# Mutations in a minibinder against polyhydroxyalkanoic acid synthase

The starting design was a 72-residue, three-helix minibinder directed at a polyhydroxyalkanoic acid synthase sequence from Burkholderiales. All structures and outcomes below are computed predictions, with nothing measured in a laboratory.

Target: MPDIALHRPHQLGLKRAREIAWKWAEDAEAKFGMECTVEEGDDEDVVHFTRSGVNGTLLVRSDAFELAAKLSFLLGAFQKTIEGEIEKNLDGLLAAEHKRAKAPAAAKKAARKKT

Starting design: PSNEETAERVYREFEEAAERFKRLNYSPGSFLVYLLLLADEVPDLEVAFRALRRLFVEHKEFVADMERRRRQ

The binder sat mainly on its second helix. There, L32, V33, Y34, L36 and L37 covered a largely hydrophobic target surface that included F32, L75, F78 and I82. Binder D40 hydrogen-bonded to target S72, and binder E41 formed a salt bridge with target R51. From the first helix and the following loop, binder F21 and Y26 lay against target K31, while binder R20 hydrogen-bonded to the backbone of target A30 and K31.

Each candidate was made from, and compared with, the best design so far, called the reference. Mutations always refer to the binder.

## S27K/E41T

Predicted affinity fell sharply with S27K/E41T, and the complex could not be modelled reliably. Binder S27, in a loop, had only grazed target E85, whereas E41 had paired with target R51 and rested against S52. Threonine is too short and lacks the charge to keep that salt bridge, a plausible cause, although the two mutations were not separated.

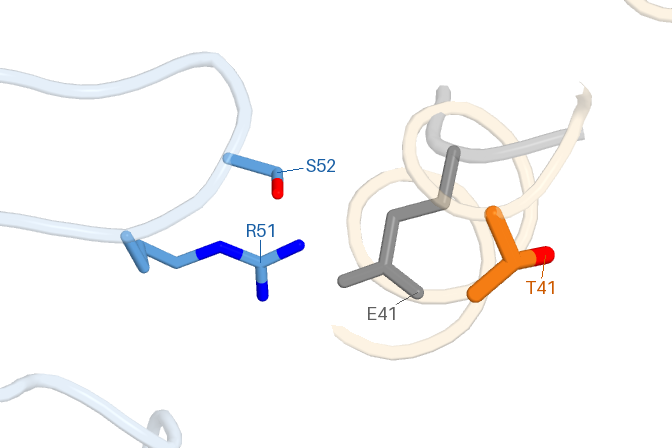
E41T near target R51 and S52, with the old side chain in gray, the new one in orange and target residues in blue. Dashes in these pictures mark polar contacts in a single prediction; the discussion ignores those that don't recur across predictions.

## L36Y/E41R

The L36Y/E41R candidate scored far below the reference, with no dependable placement on the target. Binder L36 had lain against target F78, where tyrosine would add bulk and a polar hydroxyl. Arginine at 41 would face target R51 with a like charge. Either could account for the loss.

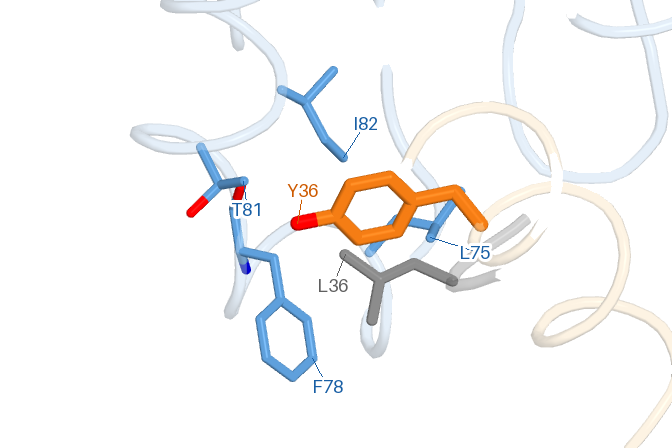
L36Y laid onto the earlier design's pose, with target L75, F78, T81 and I82.

## S30G/D40I

S30G/D40I also brought a large fall in predicted affinity and left the binding mode uncertain. On helix 2, binder S30 had touched target F32 and made a backbone hydrogen bond to E85. Glycine removes the side chain and tends to loosen helices, while isoleucine cannot reproduce the hydrogen bond from binder D40 to target S72.

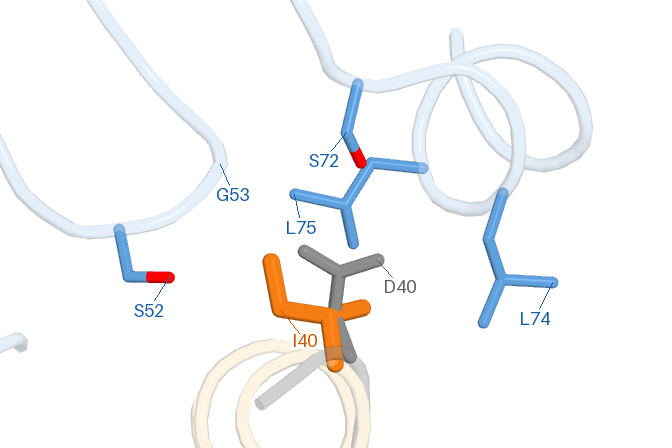
D40I laid onto the earlier design's pose, with target S52, G53, S72, L74 and L75.

## L36M/D40L

With L36M/D40L, the design scored far below the reference and had no well-defined pose. Methionine retained hydrophobic character at the position facing target F78, but leucine removed the carboxylate that had bonded to target S72. This suggested that position 40 needs a polar group despite adjoining target L75, though neither replacement of D40 was tried alone.

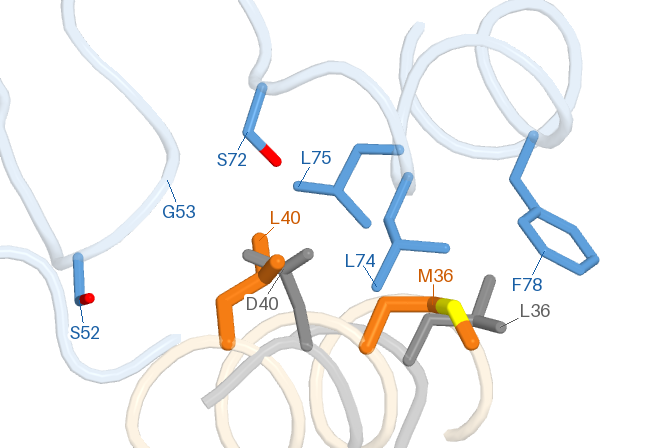
D40L and L36M with target S52, G53, S72, L74, L75 and F78.

## Y26V/S27K

Predicted affinity dropped steeply for the loop mutations Y26V/S27K, and no trustworthy complex emerged. The ring of binder Y26 had rested against target K31, a contact that the smaller valine may not reach. Lysine at 27 might in principle pair with target E85, but both candidates carrying it fared poorly, so it may have contributed.

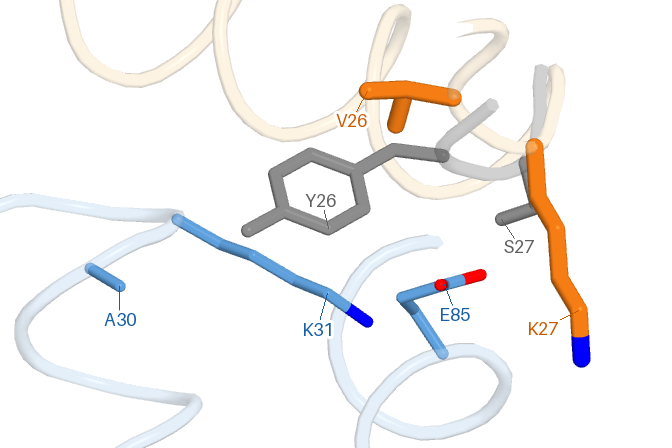
Y26V and S27K with target A30, K31 and E85.

## S27Q/L36V

S27Q/L36V scored far below the reference, although a pose was still obtained. Binder Q27 brushed target E85 and K88, V36 touched target L75 as well as F78, and binder S30 gained side-on contact with target E85. These contacts did not explain the loss. Valine's weaker preference for helices is one possibility.

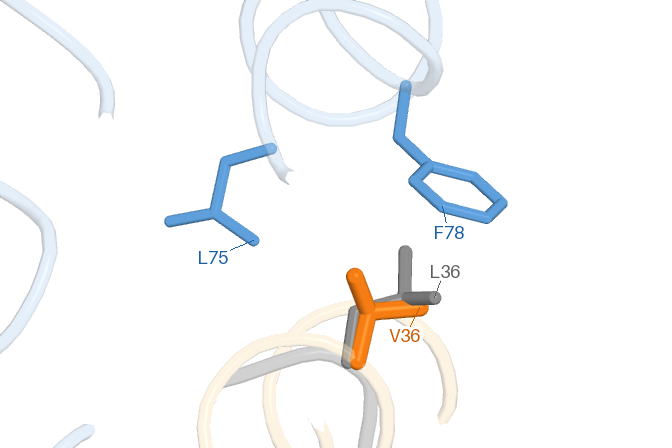
L36V with target L75 and F78.

## S30D

Predicted affinity rose with S30D, which became the reference. Serine had touched target F32 and bonded through its backbone to E85. Aspartate kept the F32 contact, lay against target K31 in a salt bridge, and hydrogen-bonded to target N89. These polar interactions probably outweighed the loss of the backbone bond and of the contact between binder V33 and target I82.

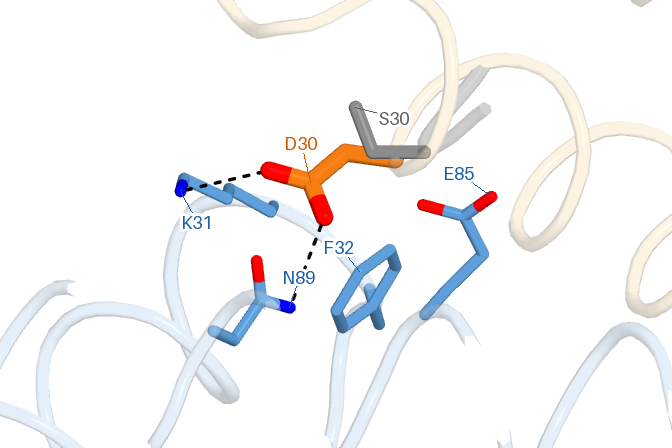
S30D with target K31, F32, E85 and N89.

## F21M/L45F

The F21M/L45F candidate scored far below the new reference and could not be placed with confidence. Binder F21 had met target K31, and L45, on helix 3, had met target L74. Both replacements were hydrophobic, so shape may have mattered: methionine gives up a flat ring against the lysine, and phenylalanine needs more room than leucine.

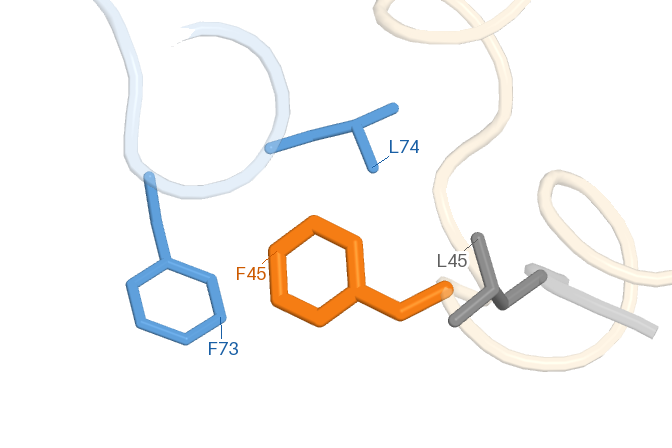
L45F with target F73 and L74.

## L24E/L45R

L24E/L45R left predicted affinity essentially unchanged and was not retained. Position 24, on helix 1, made no lasting contact with the target before or after. Binder R45 still touched target L74, presumably through its long aliphatic stem. Elsewhere, binder R70 came close to the similarly charged target K88.

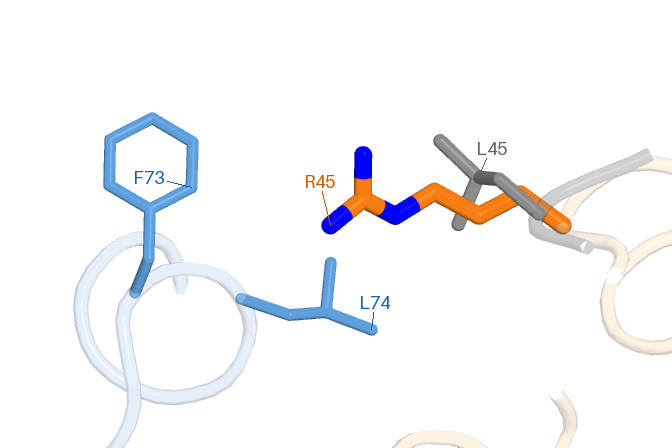
L45R with target F73 and L74.

## D30M/R70Q

A large fall in predicted affinity followed D30M/R70Q, and the pose became unreliable. Methionine could not maintain the bonds from binder D30 to target K31 and N89. Glutamine removed the charge with which binder R70, on helix 3, had paired with target E85. The result was consistent with a role for these salt bridges but did not distinguish between them.

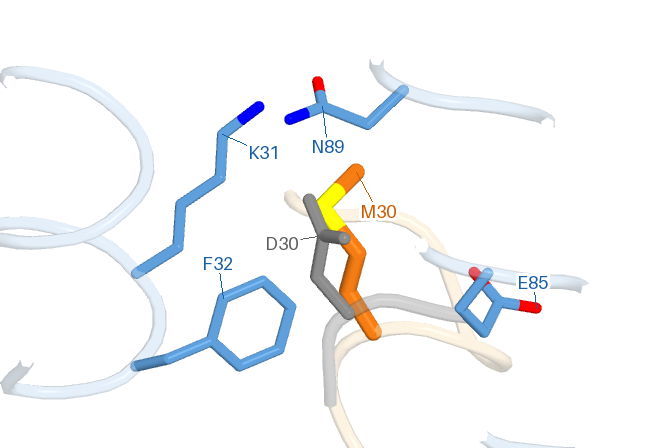
D30M with target K31, F32, E85 and N89.

## T6V

T6V alone scored far below the reference, yielding no credible complex. Binder T6, early in helix 1, had no persistent contact with the target, so the interface offered no explanation. Exchanging its hydroxyl for a methyl group may have affected the binder's own fold.

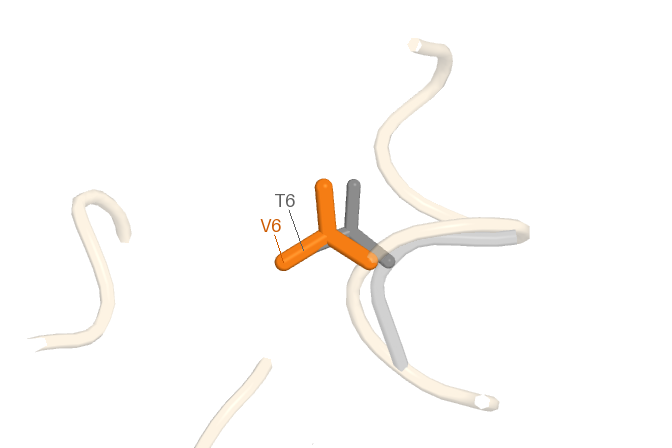
T6V laid onto the earlier design's pose, with no target residue close enough to draw.

## L45R/E58M

The helix 3 pair L45R/E58M raised predicted affinity and was carried forward. Position 45 moved from touching target L74 to touching target F73, and binder L52 gained contact with target F78. Position 58 stayed off the target as either residue. A small repositioning of helix 3 may have helped, but L45R had given no gain alongside L24E, and neither mutation could be credited alone.

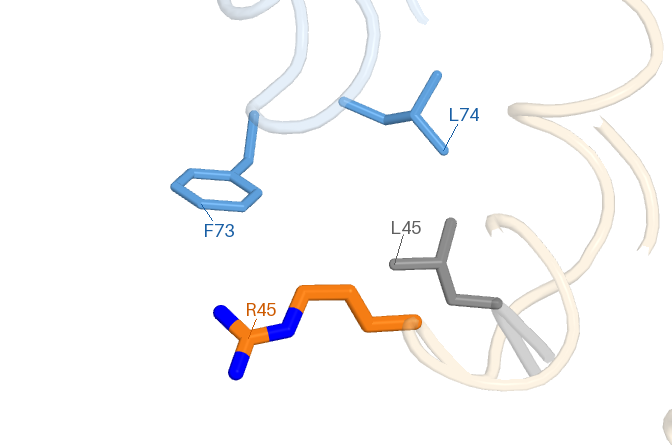
L45R with target F73 and L74.

## F31L

F31L scored about level with the reference and was not kept. Although on helix 2, binder position 31 had no consistent target contact as phenylalanine or leucine, which may explain its tolerance. Binder D40 lost a contact with target L74 at no apparent cost.

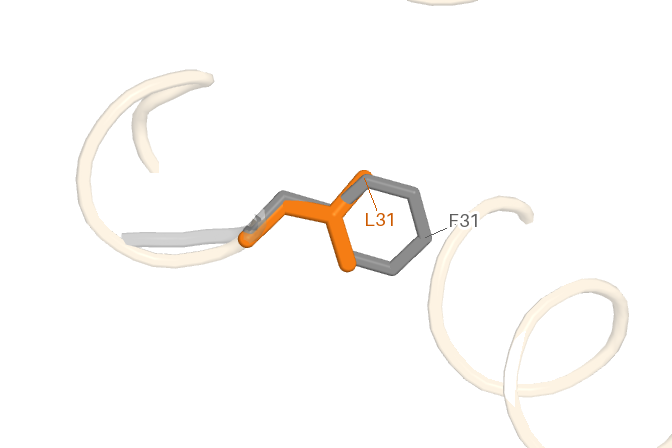
F31L, with no target residue close enough to draw.

## L37Y/A48R

Predicted affinity rose with L37Y/A48R, making it the reference. Binder L37 had touched target F32, R51 and L75. Tyrosine kept those contacts and reached target M34 and V54, though the backbone hydrogen bond to R51 was lost. On helix 3, R48 lay against target L74, which alanine had only skimmed, and binder V33 on helix 2 regained target I82. Fuller coverage of hydrophobic surface probably helped, with each mutation's share unknown.

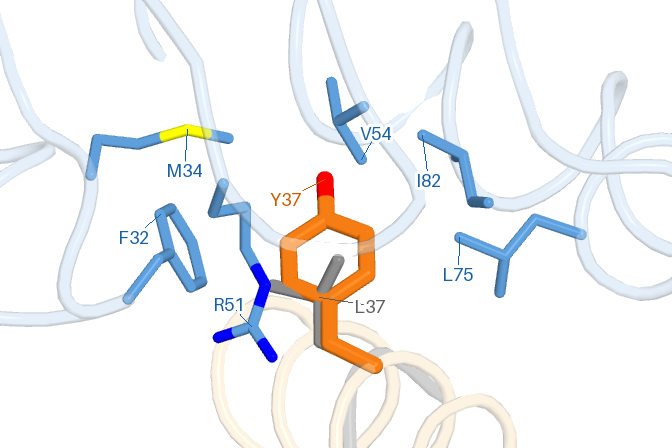
L37Y with target F32, M34, R51, V54, L75 and I82.

## G29W/F56L

G29W/F56L scored far below the reference, and its placement was unresolved. Binder G29, on helix 2, had lightly touched target E85, and tryptophan may have been too large for that space. On helix 3, leucine removed the aromatic ring that binder F56 had set against target F78.

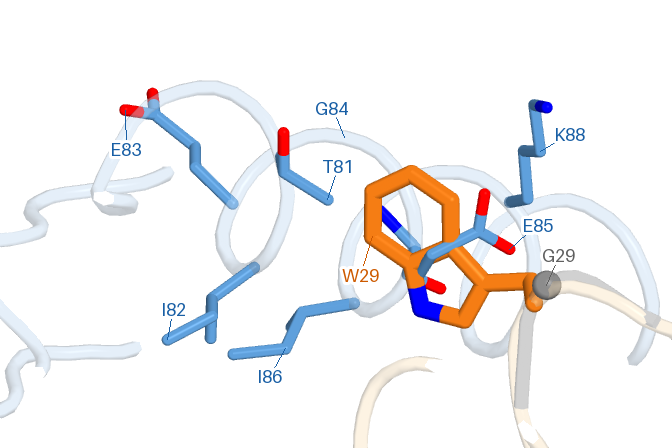
G29W laid onto the earlier design's pose, with target T81, I82, E83, G84, E85, I86 and K88.

## E41Y

Predicted affinity fell sharply with E41Y alone, and no reliable pose remained. Tyrosine could not form the salt bridge between binder E41 and target R51. Threonine and arginine had also lacked the negative charge, and this isolated mutation supported the inference that the charge matters.

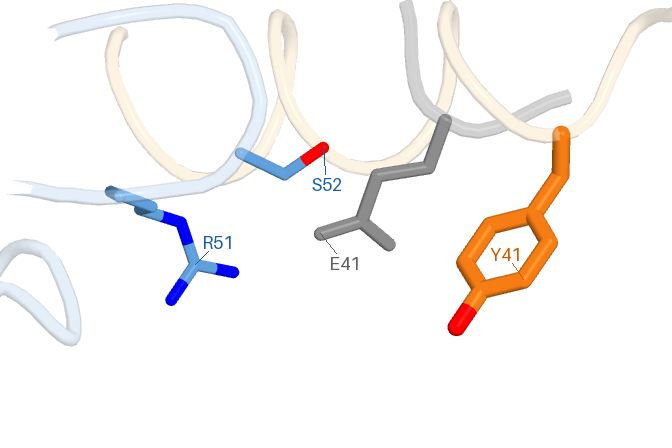
E41Y with target R51 and S52.

## Final design

The best design carried S30D/L37Y/L45R/A48R/E58M. It scored far above the starting design, and its interface was predicted with confidence.

Final sequence: PSNEETAERVYREFEEAAERFKRLNYSPGDFLVYLLYLADEVPDREVRFRALRRLFVMHKEFVADMERRRRQ

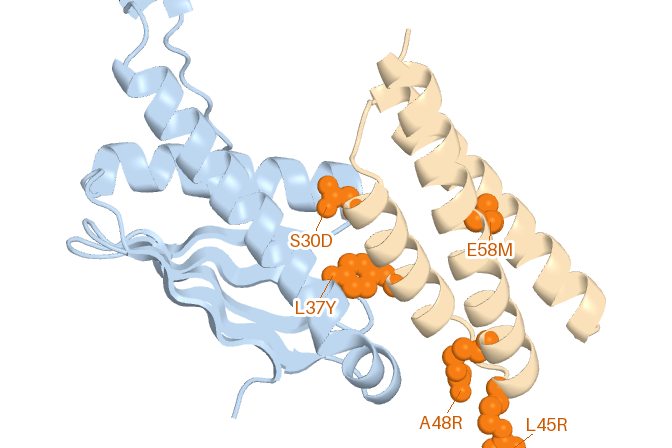
The whole final complex, with the target in pale blue, the binder in pale orange and side chains that differ from the start as orange spheres.

## What the predictions favor against this target

The predictions favored a hydrophobic helix 2 face bordered by acidic residues. Binder V33, Y34, L36 and Y37 covered the target surface around F32, L75, F78 and I82, with tyrosine at 37 extending to target M34 and V54. From helix 3, binder L52 and F56 added hydrophobic contact with target F78, and the long R48 side chain reached target L74. Binder F21 and Y26 supplied rings against target K31, whose backbone bonded to binder R20.

Among the acidic positions, single mutations supported aspartate at 30, facing target K31 and N89, and glutamate at 41, facing target R51. Binder D30 was favored despite lying near the like-charged target E85. Aspartate at 40, bonded to target S72, was supported only by paired mutations.

The predictions argued against removing these carboxylates and against valine at binder position 6, away from the interface. Less certainly, because the mutations came in pairs, they disfavored replacing binder S27 or L36, adding bulk at G29, or losing the aromatic rings at 21, 26 and 56.